The surface covered by the binder, a 93-residue minibinder, consisted of helices and an adjoining loop on a UPF0033 domain-containing protein from Alphaproteobacteria. It combined nonpolar side chains with both basic and acidic ones.

Target sequence: MTQIDRKFDASGMRCPIPVLRATKEIKAMQTGEVLEILATDGQAPRDFRDYCKETGHEILLNEERDGTYVIVIRKG

Starting binder sequence: SLKGLSKEELKRKIKKLYREHARFWKKRSKKMLKILTKVAKKAMKKLVGEDDEEFEALVKEVLGDEEDEEDLEDYDEELAIDTFIDIVLDMPD

The two are predicted to dock like this:
């Protein structure tokens, strides 16, 4: 089970706020640490896949549970 | 509330953050690009309070031709501006 080092709840937030918040949280983390994000915006799963591709971070999980997206990112 | 950051440092950090996210959104959504631009402009006004030629040139580069403001009611502008500012204030040199 992957250890989550930081969590951030973006439920009810719309683009571009979840990605902005993730940038803030990741800046406070060390390489290899893991961020969990909860989001309800339908664009969030794609936005975070693209964000990680552009920034060199790694998606560890990207799934939907009862209308909430759970996105887990390891800082690259 | 500006912990020892000069106006020139703030200008540089705003432009850096804006450029990074503008590159991301330019490939994906012109609507989000316009929102980000509006947010960055308001952050510049709030934190710096004066014009910056380089920032204005960057905005023109990012948006290309001027576009009319669309109805952007599906986002929380105040939260977006505050988030952008918080990031700027925490950026390393």
């Amino acid at each position: 089970m992957t250890q989550i080092d930081r969590k951030f709840d973006a439920s009810g937030m719309r683009c571009p706020i979840p990605v902005l918040r993730a940038t803030k949280e990741i800046k406070a983390m060390q390489t290899g640490e893991v961020l969990e994000i909860l989001a309800t915006d339908g664009q969030a799963p794609r936005d975070f896949r693209d964000y990680c591709k552009e920034t060199g971070h790694e998606i560890l999980l990207n799934e939907e549970r009862d209308g909430t997206y759970v996105i887990v990112i390891r800082k690259g | 509330s500006l912990k020892g950051l000069s106006k020139e440092e703030l200008k540089r950090k705003i432009k850096k953050l804006y450029r990074e996210h503008a590159r991301f959104w330019k490939k994906r959504s012109k609507k989000m690009l316009k929102i980000l631009t509006k947010v960055a402009k308001k952050a510049m006004k709030k934190l710096v309070g004066e014009d910056d030629e380089e920032f204005e040139a960057l905005v023109k580069e990012v948006l290309g031709d001027e576009e009319d403001e669309e109805d952007l009611e599906d986002y929380d502008e105040e939260l977006a501006i505050d988030t952008f500012i918080d990031i700027v204030l925490d950026m390393p040199d």

All structures and binding outcomes described here were predicted, and none was measured. Each design was made from the current lead, initially the starting binder, and compared with it. Residues belong to the binder unless identified as the target's.

## Design 1

The W25S, K27R and I87L variant had lower predicted affinity than the current lead. W25 had rested against target C15, P16, V19 and D47, whereas serine made no stable contact. R27 kept the salt bridge to target E54, and L87 lost target K27. Removing the broad indole ring was probably the main cost, although it was not tested alone.

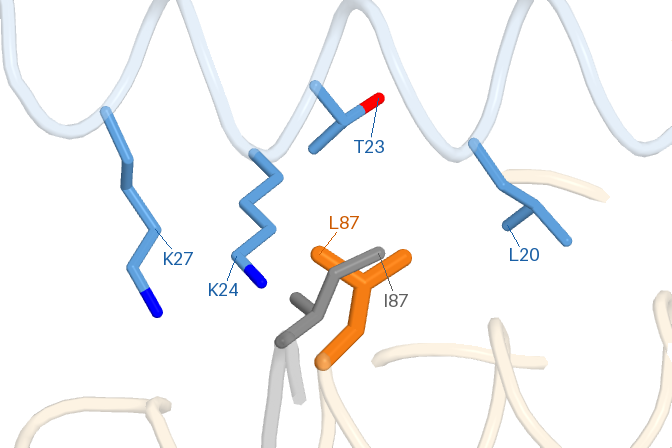
I87L near target L20, T23, K24 and K27, with the old side chain gray, the new one orange and target residues blue. Each close-up shows one of several predicted models, with close polar atoms joined by dashes; the text counts only contacts that most of the models share.

## Design 2

With K31R and D76E, the binder was predicted to bind more weakly. E76 exchanged a marginal contact with target I17 for a salt bridge to target R14, but R31 brought its own positive charge near that same arginine. The new ion pair did not translate into an improvement.

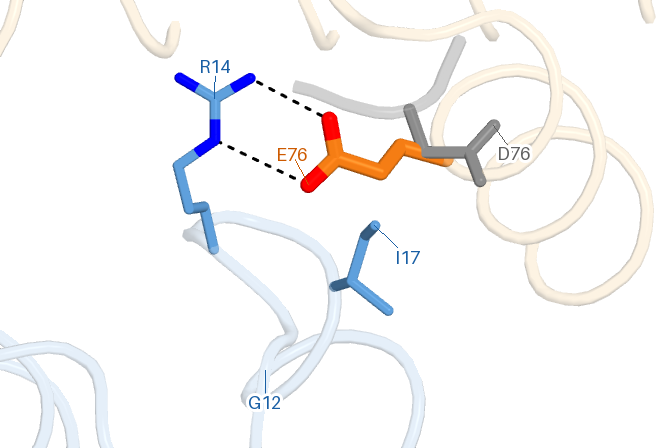
D76E beside target G12, R14 and I17.

## Design 3

Introduced together, K31R, M32S and L79I produced a gain in predicted binding, and all were carried forward. S32 still met target C15 and P16, I79 kept target M13 but lost I17, and R31 lay near target R14. Elsewhere, T83, F84 and I87 gained contacts with target K24, L20 and T23, respectively. A smaller residue against the target loop may have let helix 4 settle more closely.

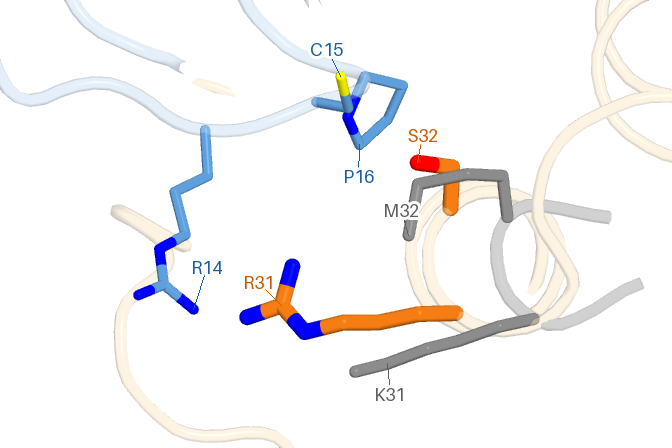
M32S and K31R with target R14, C15 and P16.

## Design 4

F24N with I35T gave a much worse predicted binder. F24 had lain across target D50, Y51 and E54, which asparagine only grazed. T35 still touched target P16, but the salt bridge from binder K27 to target E54 disappeared. This acidic patch seemed to need a broad nonpolar face as well as complementary charge.

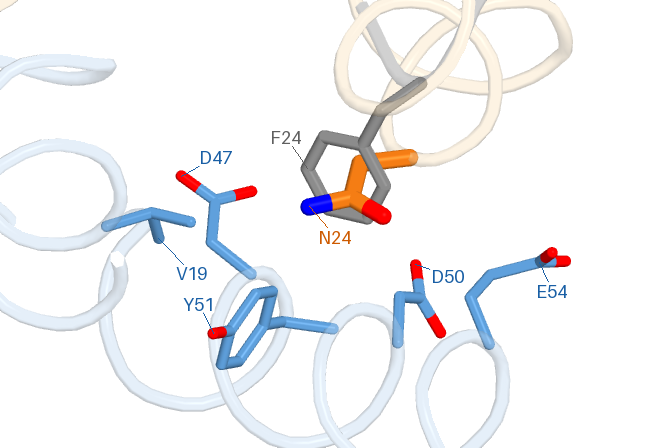
F24N facing target D47, D50, Y51 and E54.

## Design 5

The computed affinity of the F24Y and R31K variant was far below the current lead's. Y24 hydrogen-bonded to the backbone of target D47 but gave up packing against target D50 and Y51, while K31 stayed near target R14. Salt bridges to target E54 and K24 were lost. Accommodating the hydroxyl may have displaced the ring.

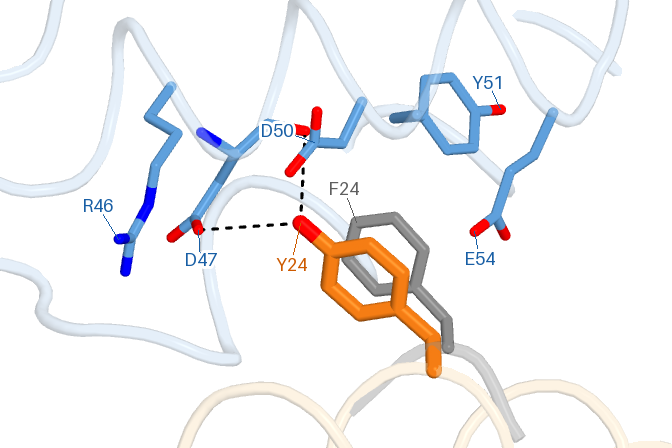
F24Y among target D47, D50, Y51 and E54.

## Design 6

R31W, S32V and I35M were evaluated next, and modelled binding was much weaker. W31 only brushed the target loop, while V32 and M35 kept their predecessors' partners. Y75 gained contacts with target R14 and C15, but the helix 4 contacts acquired in design 3 vanished, suggesting that extra bulk at the loop had shifted the binder.

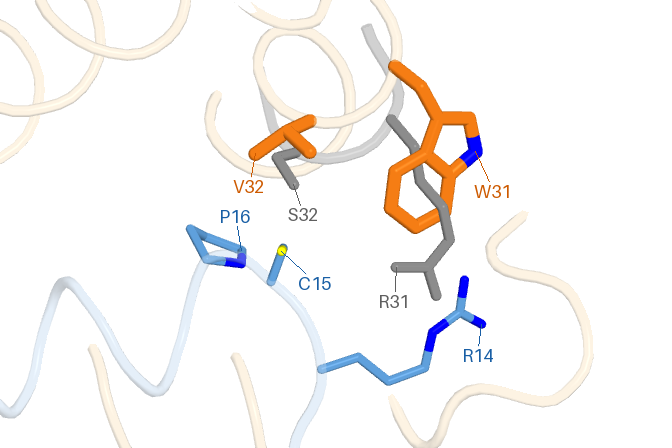
S32V and R31W beside target R14, C15 and P16.

## Design 7

Placed in the current lead, H21F, I35N and M91Y caused a large predicted loss of binding. F21 still touched target L20 and T23 but could not hydrogen-bond to the threonine. N35 traded packing against target P16 for a hydrogen bond to the backbone of target C15, a residue that W25 and S32 no longer contacted. Y91 remained peripheral. Either lost interaction at positions 21 and 35 could have contributed.

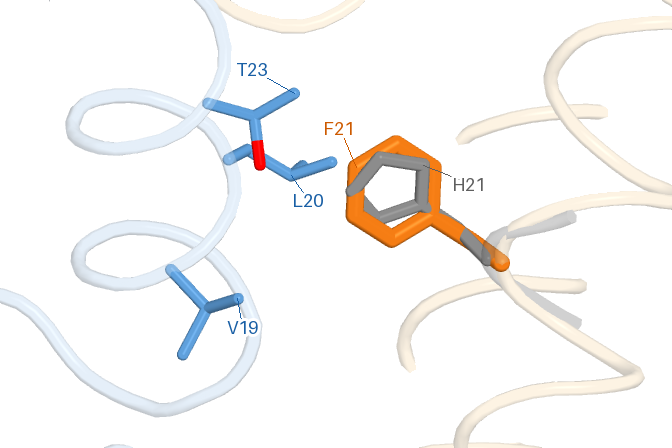
H21F near target V19, L20 and T23.

## Design 8

S32M with T83V made a far worse binder in the prediction. M32 retained target C15 but not P16. V83 touched target I17 and R21, where threonine had reached L20, R21 and K24, and neighbouring D86 and I87 also lost contacts. Since valine resembles threonine in size, the missing hydroxyl or the bulkier residue 32 may have been responsible.

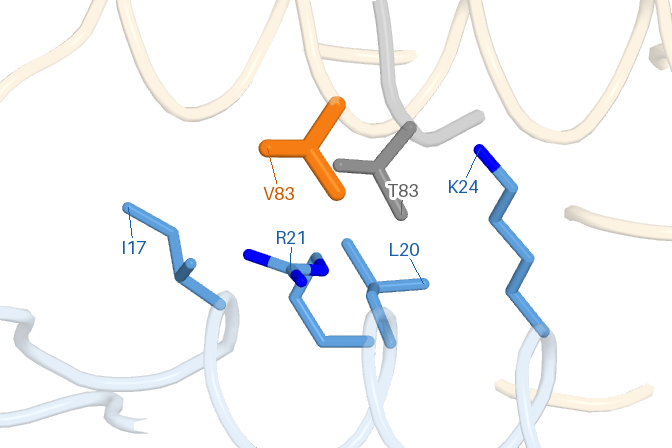
T83V with target I17, L20, R21 and K24.

## Design 9

For the K15I, H21Q and S32Q variant, expected affinity was much lower. Position 15 stayed off the interface, and Q21 kept the hydrogen bond to target T23. Q32 lost target P16, and T83 and I87 lost contacts, although E20 gained a salt bridge to target K27. Enlarging residue 32 was again a plausible cause.

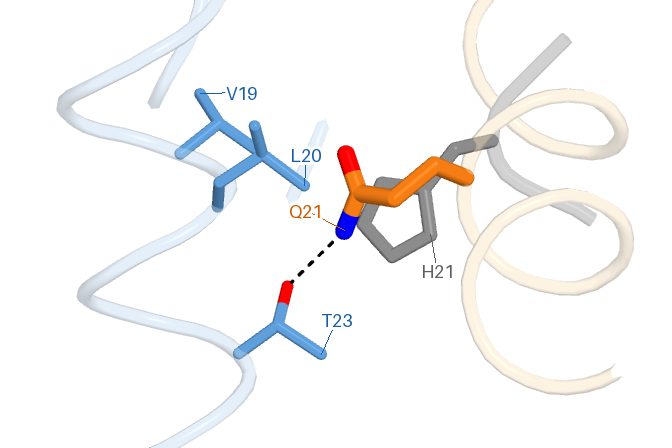
H21Q beside target V19, L20 and T23.

## Design 10

A binder carrying S32M, K46E and T83E was computed to bind far more weakly. E83 formed a salt bridge with target R21 but left target L20 and K24, while M32 again missed target P16. Position 46 made no lasting contact in either form. Charge pairing apparently could not compensate for the lost packing.

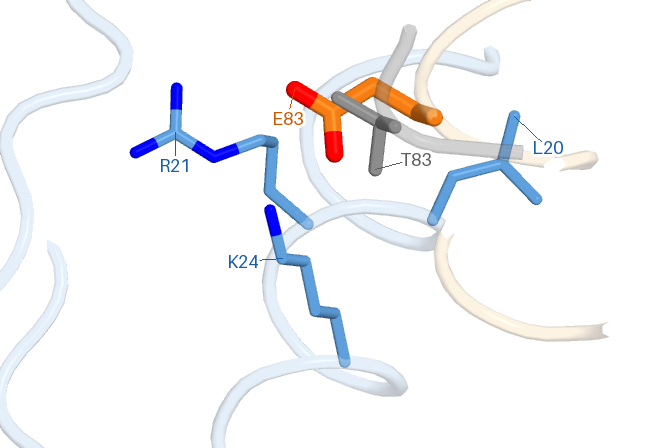
T83E facing target L20, R21 and K24.

## Design 11

Introducing F24N and W25I produced a large loss in modelled binding. Of the target residues these rings had covered, N24 retained only E54 and I25 only P16. New contacts from R28 to target R46 and from L36 to target P16 did not rescue the design, probably because too much aromatic surface had gone.

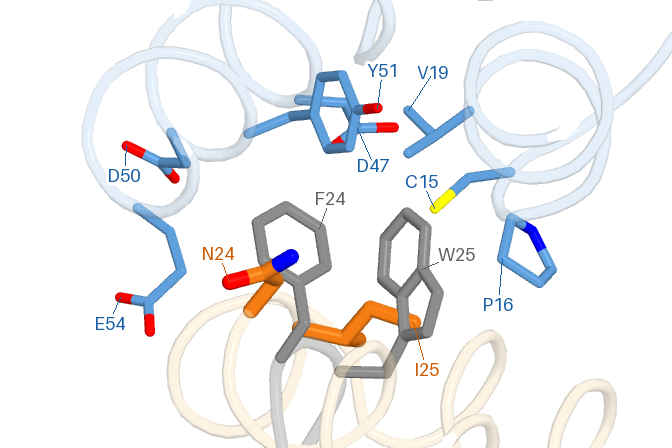
F24N and W25I with target C15, P16, V19, D47, D50, Y51 and E54.

## Design 12

H21Q with L36I yielded a better predicted binder, which became the current lead. I36 sat against target P16, which leucine had scarcely reached. Q21 kept target L20 but lost its packing and hydrogen bond with target T23, and F84 lost target L20. Isoleucine's different branching may have fitted the proline better, though neither substitution was isolated.

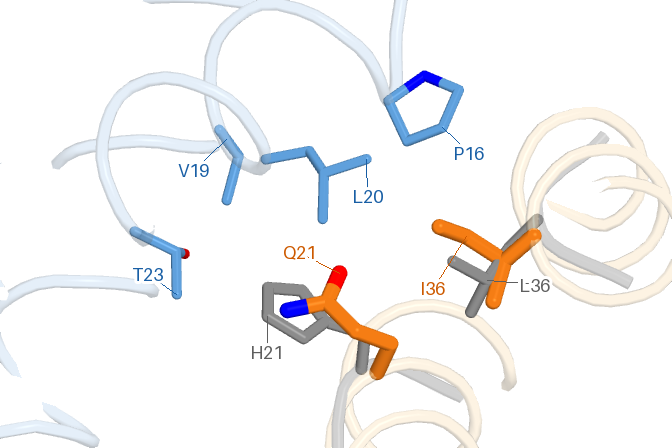
H21Q and L36I near target P16, V19, L20 and T23.

## Design 13

The predicted affinity of the D71E and E78K variant was about the same as the current lead's, and it was not retained. Neither position engaged the target consistently before or after, which probably explained why even a charge reversal was tolerated. I36 gained a contact with target L20 without evident benefit.

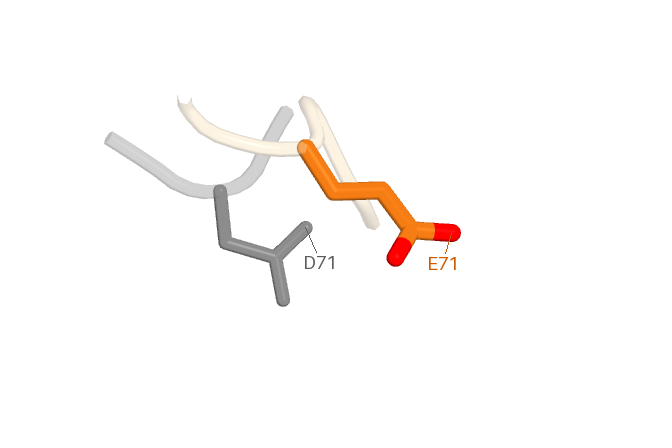
D71E, with no target residue close enough to be drawn.

## Design 14

With R31K, S32R and I87V, binding was predicted to be much weaker. K31 lost the hydrogen bond that arginine made to the backbone of target C15 in the current lead. R32 formed a salt bridge with target D41, but both it and I36 lost target P16. The shorter V87 kept only K24 of the target's L20, T23, K24 and K27. Losses in both regions left the cause unresolved.

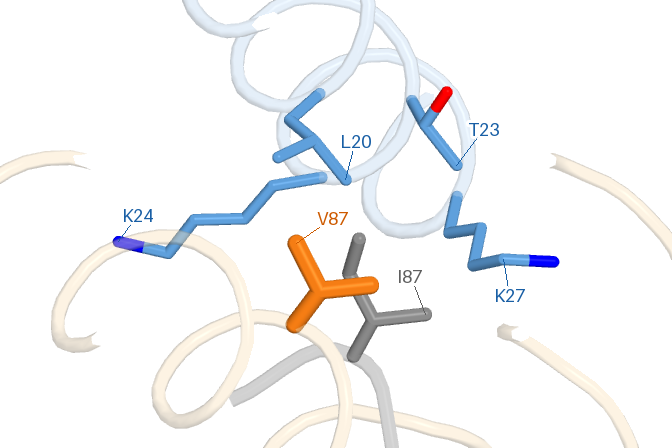
I87V beside target L20, T23, K24 and K27.

## Design 15

Together, R31Q, I36V and I79R brought a large drop in computed binding. Q31 lost the backbone hydrogen bond to target C15, and V36 hardly reached target P16. R79 contacted target M13, which isoleucine had only skimmed. Valine may have been too short at position 36, although the other substitutions could also have mattered.

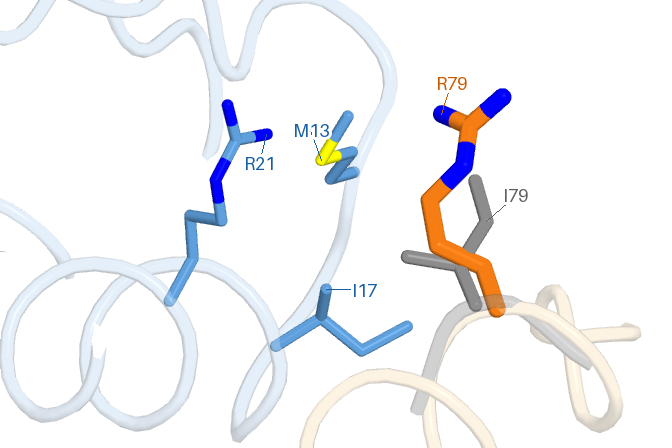
I79R near target M13, I17 and R21.

## Design 16

R31K, A80P and D90L gave essentially no change in predicted binding and were not kept. K31 stayed near target R14 without the hydrogen bond to target C15, P80 preserved the contact with target I17, and L90 newly reached target K27. Elsewhere, I36, Y75 and M91 gained contacts while F24 and S32 lost some, so the effects may have cancelled.

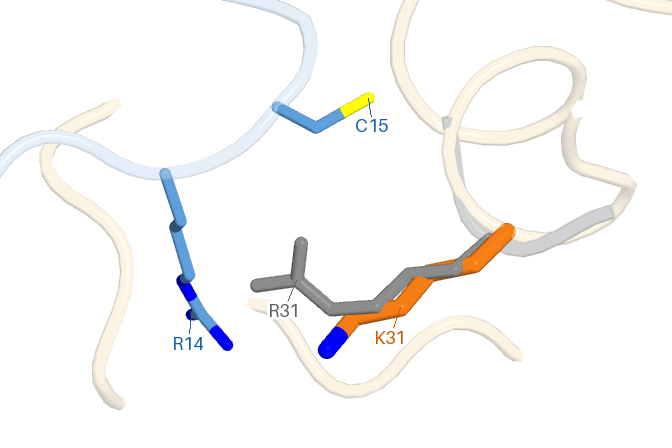
R31K with target R14 and C15.

## Design 17

The R28P and I87E variant had far lower modelled affinity than the current lead. Proline removed the salt bridges from R28 to target D50 and E54. E87 paired with target K27 and still touched K24, but left target L20 and T23. Both charge complementarity and nonpolar packing appeared to suffer.

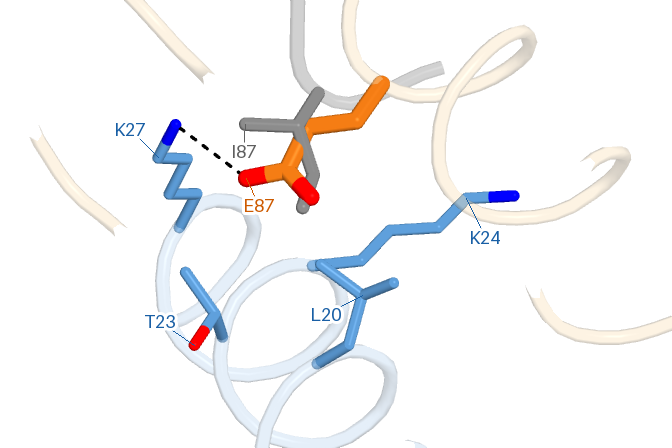
I87E facing target L20, T23, K24 and K27.

## The resulting binder

Design 12 was the best overall, carrying H21Q, K31R, M32S, L36I and L79I. It was predicted to bind far better than the starting binder, with a confidently modelled interface.

Final sequence: SLKGLSKEELKRKIKKLYREQARFWKKRSKRSLKIITKVAKKAMKKLVGEDDEEFEALVKEVLGDEEDEEDLEDYDEEIAIDTFIDIVLDMPD

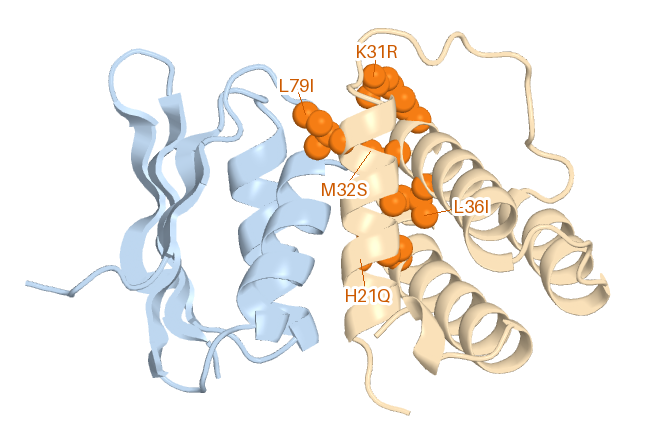
The final complex, with the target pale blue, the binder pale orange and side chains that differ from the start shown as orange spheres.

Because substitutions were always combined, preferences at single positions remained inferences. The predictions favored an aromatic pair on helix 1, with F24 across target D50, Y51 and E54 and W25 against target C15, P16, V19 and D47. Beside them, basic residues at binder positions 27 and 28 complemented the acidic patch. Around target P16, they favored a small serine at 32 and isoleucines at 35 and 36, with R31 reaching the backbone of target C15, although that bond appeared replaceable. Along the target helix bearing L20 and K24, the preferred arrangement was Q21, T83, an acidic D86 and a nonpolar I87.

The predictions argued against shrinking either aromatic residue, adding a hydroxyl at 24, enlarging 32, making 35 polar, or shortening 36 or 87. Across the interface, they favored keeping close packing over exchanging it for a new salt bridge or hydrogen bond.